The site on this DUF3168 domain-containing protein poses a mixed chemical problem. Its strands and loops expose nonpolar side chains beside charged ones, along with backbone groups that can form hydrogen bonds. A binder has to cover the greasy surface without leaving the polar groups short of partners. Here the binder is an 88-residue minibinder.

Target sequence: MSVVRVQADPAPRLADWLETAMPSADIATGVPRNWSYDGRPLVVIADDSGPVQWPVKSDHTIRVTARAAGPDSARTVVRTAVGLLHTAKLTGIVISRSSGGVIGSRDSATSTYIASALMTIHARTEEL

Starting binder: MKKLSKKQIDKLIDILDSGEVSESTIDEIKKIKKDAGITDKTEVTGWNGAALIHFLDFITEEALYNGVDPKKDAKEAKERLKKLKKQQ

A model of the two together, with the target as the first chain:
């Protein structure tokens, strides 16, 4: 082996792309410390992992979670984020056309409403 | 069956040589993968048959859905398939 290969870390790349595509929301890979609703919803892109086909690629379940002031708003935000991500064209990442449904809940710690959806993506291993 | 036969390797090379990238191409690769018994749980050690079918699966999807030119990756895939066939 003449070069180091590593598993992809797609969540930050998806979040960076979405930040440009969806200026109406704050985008992150985790809920910021002391985050509270300030009139802008938060979308969190989390990597729930998946099978690795080393040295080729890995499959990732990506959890897209929106936090907003109302349950309908949270659902609309996550549906929008997922729809935009399906249009993304990122080197080394293929977004599967299948996705899970939207699930809503409430986050009592931040007094916001949550909606989440799952996406499957395939990411090519990388060379350092 | 957890490895590619010589006939299956030849068919994959033919697909690469055709240059065609379509849903039909993806379906053909998926059929060979299924017929070979290769799943996402199949052990992949180095560039064995399972690795190569996963590679073809990925590069075909990237070409079709993202519009990426597959020429460089297809050449690499073809070279590795030929090497694998010789070893078997």
């Amino acid at each position: 082996m003449s070069v180091v290969r590593v598993q992809a870390d797609p969540a930050p790349r998806l979040a960076d792309w979405l930040e440009t595509a969806m200026p109406s929301a704050d985008i992150a890979t985790g809920v910021p410390r002391n985050w509270s609703y300030d009139g802008r919803p938060l979308v969190v892109i989390a990597d729930d992992s998946g099978p690795v086909q080393w040295p080729v690629k890995s499959d990732h379940t990506i959890r897209v979670t929106a936090r907003a002031a109302g349950p309908d708003s949270a659902r609309t935000v996550v549906r929008t984020a997922v729809g935009l991500l399906h249009t993304a064209k990122l080197t080394g990442i293929v977004i599967s056309r299948s996705s899970g449904g939207v699930i809503g809940s409430r986050d009592s710690a931040t007094s916001t409403y949550i909606a989440s959806a799952l996406m499957t993506i395939h990411a090519r291993t990388e060379e350092l | 069956m957890k490895k590619l036969s010589k006939k299956q390797i030849d068919k994959l090379i033919d697909i690469l040589d055709s240059g065609e990238v379509s849903e039909s191409t993806i379906d053909e690769i998926k059929k060979i993968k299924k017929d070979a018994g290769i799943t996402d749980k199949t052990e992949v050690t180095g560039w064995n048959g399972a690795a190569l079918i996963h590679f073809l699966d990925f590069i075909t999807e990237e070409a079709l859905y993202n519009g990426v030119d597959p020429k460089k990756d297809a050449k690499e895939a073809k070279e590795r398939l030929k090497k694998l066939k010789k070893q078997q």

All structures and outcomes below are computed rather than measured, and real binding may differ. Each variant is made from, and compared with, the parent, meaning the best design so far.

## Variant 1: Y65E/N66E

With Y65E/N66E, the design is predicted to bind far worse. In the parent's helix 3, Y65 lies against target R97 and hydrogen-bonds through its backbone to target K89, while N66 bonds to the backbone of target I93. The variant cannot be placed reliably on the target. Glutamate supplies neither an aromatic face nor a side-chain hydrogen-bond donor, so either change could be responsible.

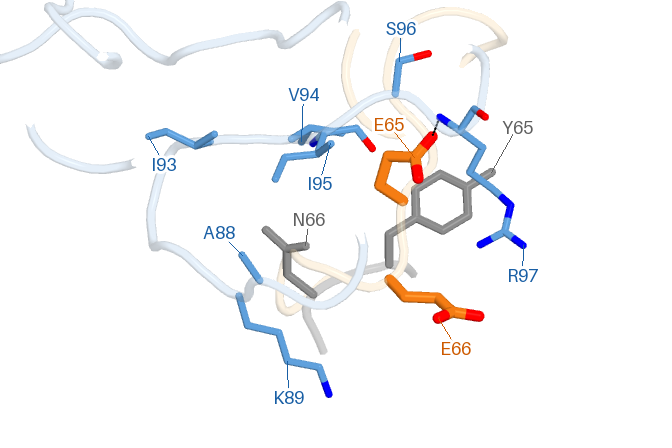
Y65E/N66E near target K89, I93 and R97, with old side chains gray, new ones orange and target residues blue. The close-ups each come from a single predicted structure, whose polar contacts are dashed; a bond that most other predictions lack is treated as absent in the text.

## Variant 2: H54W/E62M

H54W/E62M is predicted to bind worse, and its pose is uncertain. Both positions lie in helix 3, where H54 touches target Q53 and E62 forms a salt bridge with target R124 and a hydrogen bond to the backbone of target G92. Methionine can make neither polar interaction, although the bulk of tryptophan may also contribute.

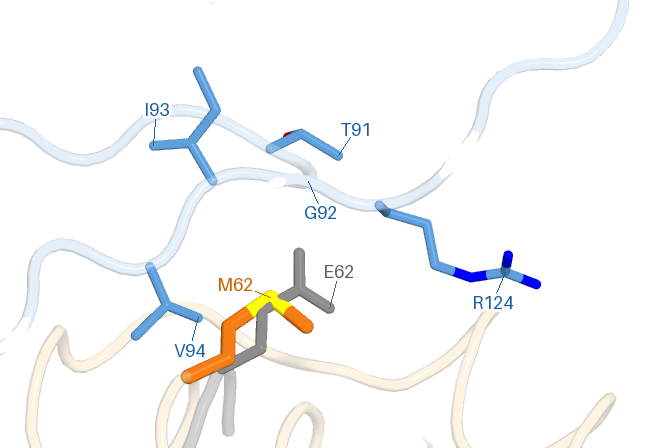
E62M beside target G92, V94 and R124.

## Variant 3: D73Q

The single change D73Q makes predicted binding worse. In the parent, D73 reaches from helix 4 to pair with target R124. No dependable pose emerges for the variant, but glutamine is neutral, so loss of that salt bridge is a reasonable explanation.

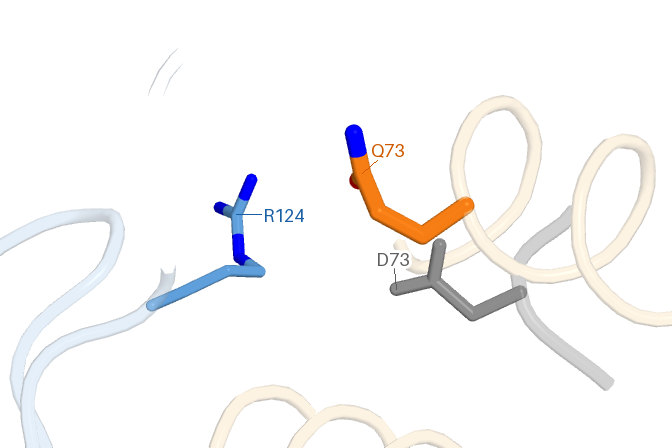
D73Q beside target R124.

## Variant 4: F58L/D73E

The F58L/D73E variant is predicted to bind far worse and has no well-defined pose. Binder F58, in helix 3, covers a broad patch that includes target K57, G92, V94, H122 and R124. Leucine probably covers less of it. Glutamate keeps the charge of binder D73 but adds length, and the two effects cannot be separated.

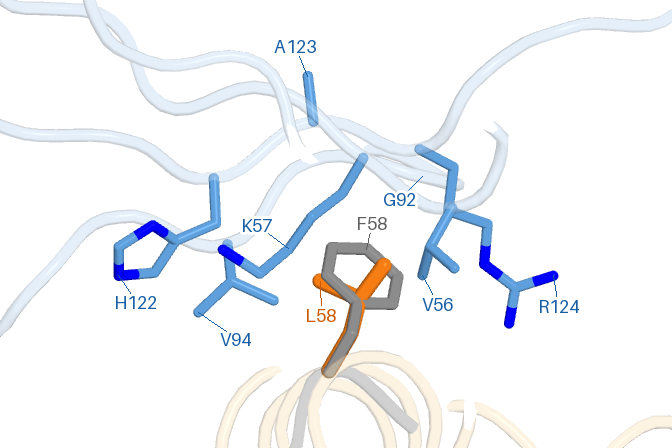
F58L among target K57, G92, V94, H122 and R124.

## Variant 5: A51I/D73E

Predicted binding is worse with A51I/D73E. Binder A51, in helix 3, only grazes target P55 and V56, while D73 pairs with target R124. Isoleucine might crowd the target loop, or the longer acid might misalign the salt bridge. With the variant's placement uncertain, the contacts cannot decide.

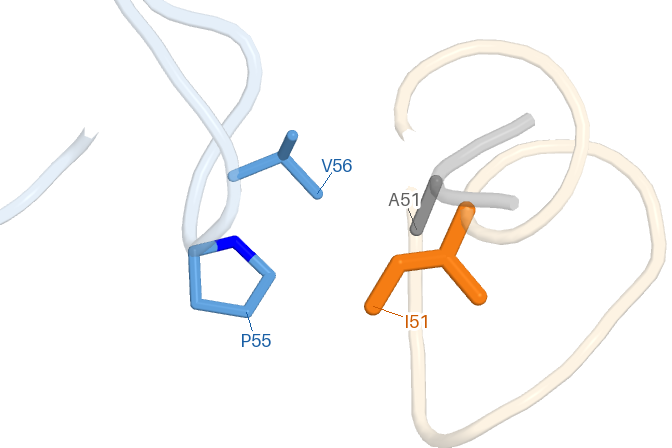
A51I beside target P55 and V56.

## Variant 6: T45S/H54L

T45S/H54L is predicted to bind better and becomes the parent. Binder loop position 45 makes no lasting target contact in either form. Binder L54 rests against target Q53 as histidine did, and may suit the nonpolar part of that side chain. Farther along helix 3, N66 gains contact with target K89 and a hydrogen bond to the backbone of target L90. This suggests a subtle reseating, which cannot be credited to either change alone.

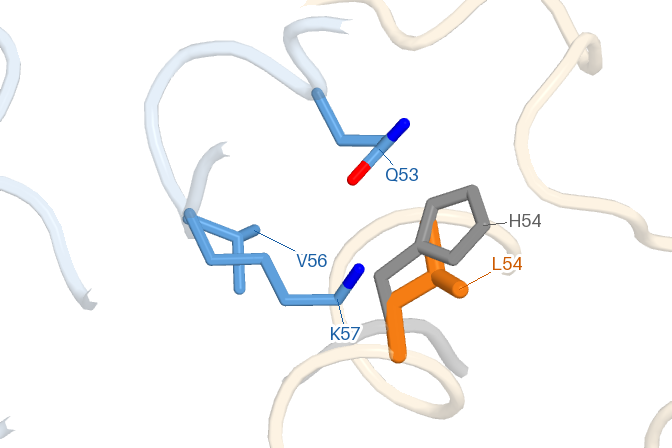
H54L near target Q53, V56 and K57.

## Variant 7: D40T/F58D

With D40T/F58D, predicted binding is far worse. In the parent's loop, D40 forms a salt bridge with target K57 and bonds through its backbone to target Q53, though it sits near the like charge of target D59. The variant has no trustworthy pose. Threonine removes the charge at 40, while aspartate at 58 puts a charge where a ring covered target V94 and its neighbors. Both are plausibly costly.

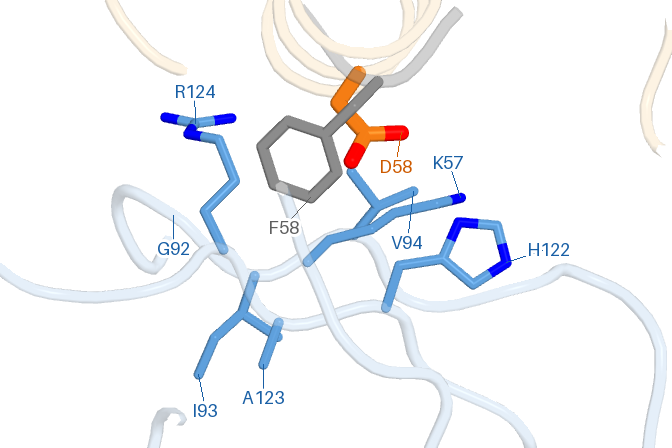
F58D among target K57, V94, H122 and R124.

## Variant 8: V44M/W47K

The loop changes V44M/W47K give a design predicted to bind far worse, with its position on the target unresolved. Binder V44 only brushes target Q53, W54 and P55, whereas binder W47 lies against target P55 and V56. An indole ring suits proline and valine much more than a flexible, charged lysine does. That is a likely cause, though V44M may share in it.

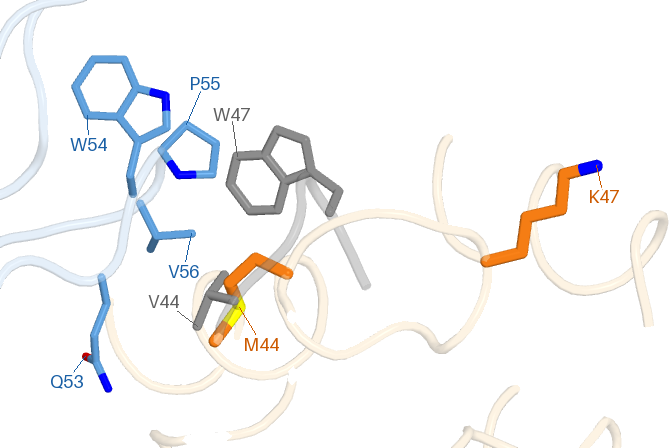
V44M/W47K along target Q53, W54, P55 and V56.

## Variant 9: F58H

On its own, F58H is predicted to bind worse. Histidine keeps most of phenylalanine's neighbors and adds hydrogen bonds to the backbone of target G92 and H122. Elsewhere, the backbone of binder T39 and T42 gains bonds to target Q53, while binder N66 loses its bond to target L90. Added hydrogen bonds need not help: burying a polar ring means stripping away its water, and the larger, nonpolar phenyl ring appears to suit this patch better.

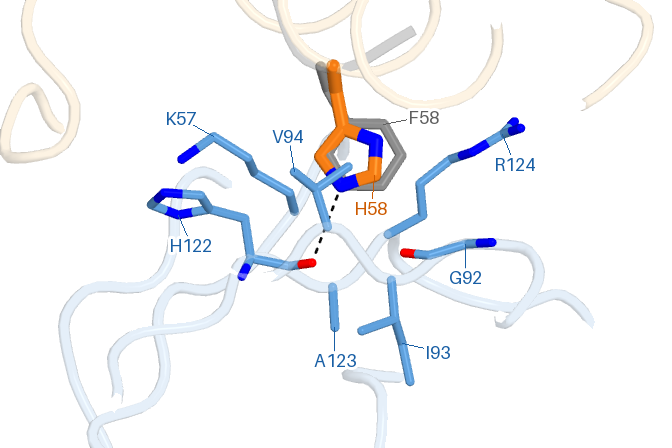
F58H among target K57, G92, V94, H122 and R124.

## Variant 10: W47Y/D73E

W47Y/D73E is predicted to bind far worse, and no reliable complex results. Tyrosine offers target P55 and V56 a smaller ring, and glutamate alters the reach toward target R124, so chemical similarity may not preserve fit. D73E has now appeared in three unfavorable variants, but never alone, leaving its own effect unknown.

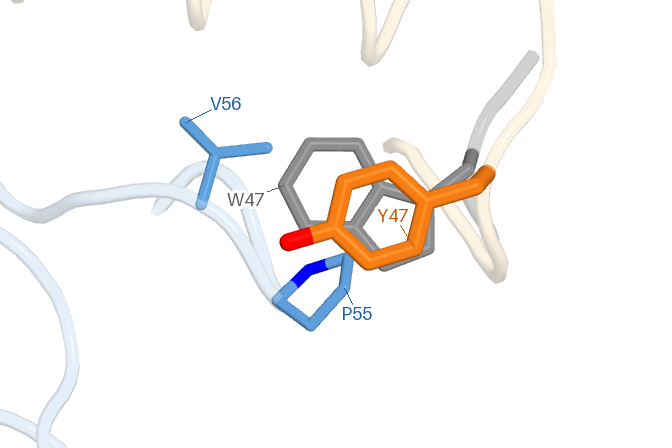
W47Y beside target P55 and V56.

## Variant 11: V44T

The V44T variant is predicted to bind better and is carried forward. Valine at this loop position only skims the target, but threonine hydrogen-bonds to the backbone of target W54. The two side chains have nearly the same shape, so the gain probably comes from replacing a methyl with a hydroxyl that finds a partner.

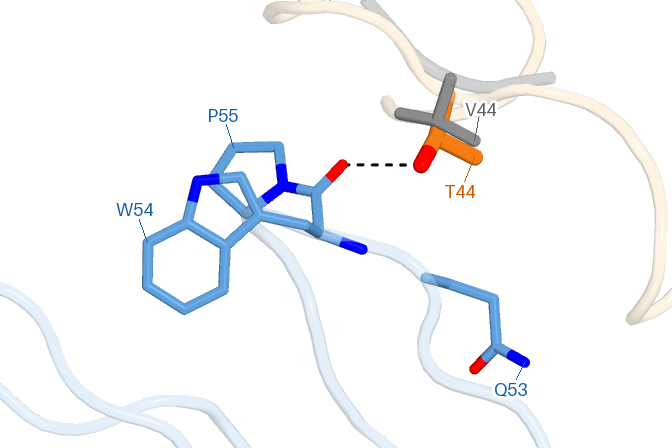
V44T beside target Q53, W54 and P55.

## Variant 12: T42D/P70F

Better binding is predicted for T42D/P70F, which becomes the parent. Binder T42 had no persistent target contact, whereas D42 bonds through its backbone to target Q53. In the same loop, E43 now meets target P51 and V52, and T44 pairs backbone to backbone with target V52. Position 70, in helix 4, makes no regular contact before or after. The closer fit of the loop may explain the gain, but either change could promote it.

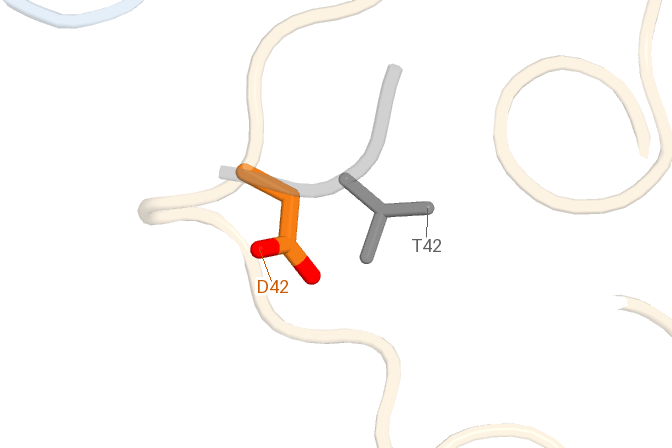
T42D in the binder loop, with no target residue close enough to be drawn.

## Variant 13: E61Q

E61Q leaves predicted binding about the same, and the parent is retained. Both side chains rest against target V94 from helix 3. This contact seems to depend on their shared shape, with little role for charge.

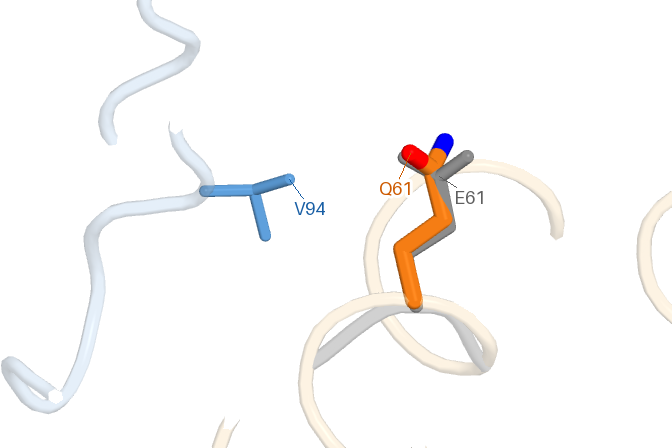
E61Q beside target V94.

## Variant 14: D40H/D73T

With D40H/D73T, the design is predicted to bind far worse. Binder H40 keeps the backbone hydrogen bond to target Q53 but loses the salt bridge with target K57 and the contact with target H122. Binder T73 hardly reaches target R124. Each change removes an acid from a positively charged partner, which likely accounts for their joint effect.

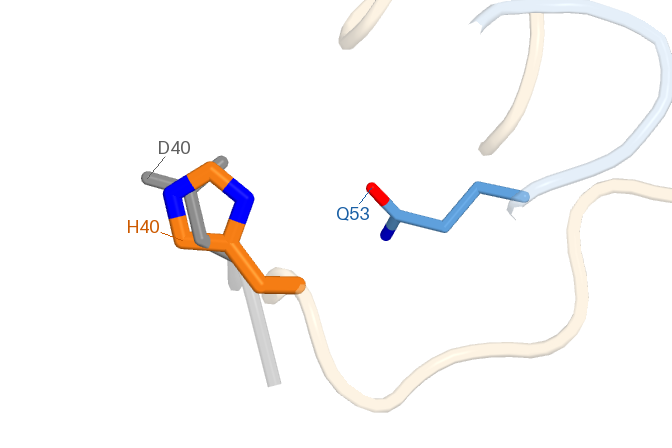
D40H near target Q53, with the old binder laid onto the new pose.

## Variant 15: D40L/E43Y

Far worse binding is predicted for D40L/E43Y. Binder L40 gives up the salt bridge with target K57 and only grazes target Q53. Binder Y43 loses glutamate's contacts with target P51 and V52, including a hydrogen bond to the V52 backbone. Neighboring binder D42 and T44 lose backbone bonds too, suggesting that the loop loosens. New contacts from binder L54 and N66 apparently do not compensate.

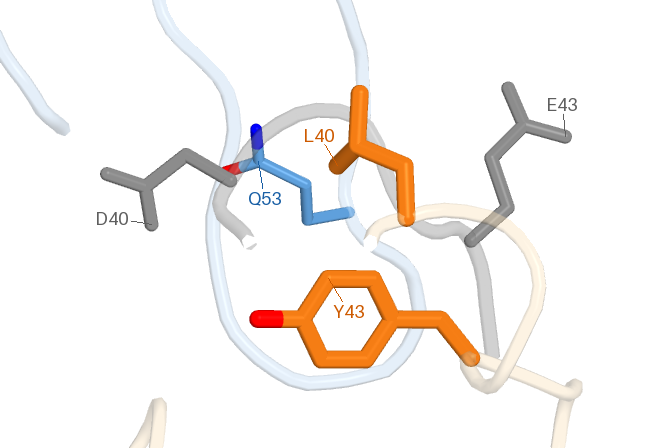
D40L/E43Y near target Q53, with the old binder laid onto the new pose.

## Variant 16: T44V/A51S

T44V/A51S is predicted to bind worse. Binder V44 keeps the backbone pairing with target V52 and W54 but lacks threonine's side-chain bond to the W54 backbone, and binder E43 loses its packing against target V52. Serine at 51, like alanine, makes only glancing contact. The result agrees with the value of the hydroxyl inferred from V44T, although A51S may contribute.

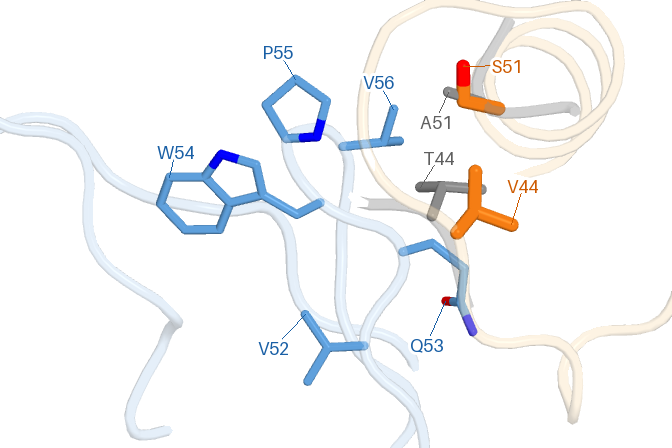
T44V/A51S along target V52, Q53, W54, P55 and V56.

## Variant 17: D42N/F58L

The D42N/F58L variant is predicted to bind far worse. Binder N42 preserves the backbone bond to target Q53. Binder L58 still touches target K57, V94 and R124 but no longer G92 or H122, and binder E62 and N66 lose their bonds to the backbone of target G92 and L90, respectively. The smaller side chain may leave helix 3 less well seated, though the charge lost at 42 could also matter.

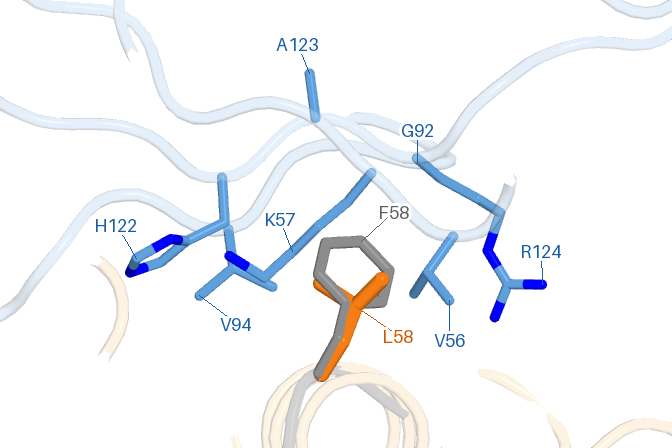
F58L among target K57, G92, V94, H122 and R124.

## What the target wants from a binder

The best design is variant 12, which carries T42D/V44T/T45S/H54L/P70F. It is predicted to bind far better than the starting design, with a confidently modelled interface.

Final binder: MKKLSKKQIDKLIDILDSGEVSESTIDEIKKIKKDAGITDKDETSGWNGAALILFLDFITEEALYNGVDFKKDAKEAKERLKKLKKQQ

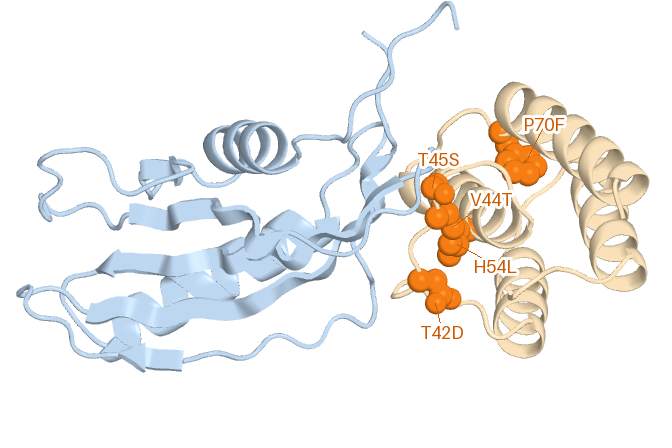
The final complex, with the target pale blue, the binder pale orange and side chains that differ from the start as orange spheres.

The predictions favor aromatic cover at two places: binder F58 over the patch around target G92, V94 and H122, and binder W47 against target P55 and V56. Nearby, binder L54 and F55 meet target Q53 and V56. Around this core they favor acids, with binder D40 facing target K57 and binder E62 and D73 facing target R124. Binder Y65 covers target R97, while position 61 accepts either glutamate or glutamine.

They also favor partners for the target's exposed backbone. Binder E43, T44 and G46 bond along target V52 to W54, with a small hydroxyl-bearing side chain preferred at 44, and binder E62 and N66 serve target L90, G92 and I93.

The clearest things to avoid, from single changes, are a polar ring at binder position 58 and a neutral amide at 73. Paired changes also argue, less directly, against leucine or aspartate at 58, replacing W47, removing the acids at 40, 43 or 62, and placing glutamates at 65 and 66.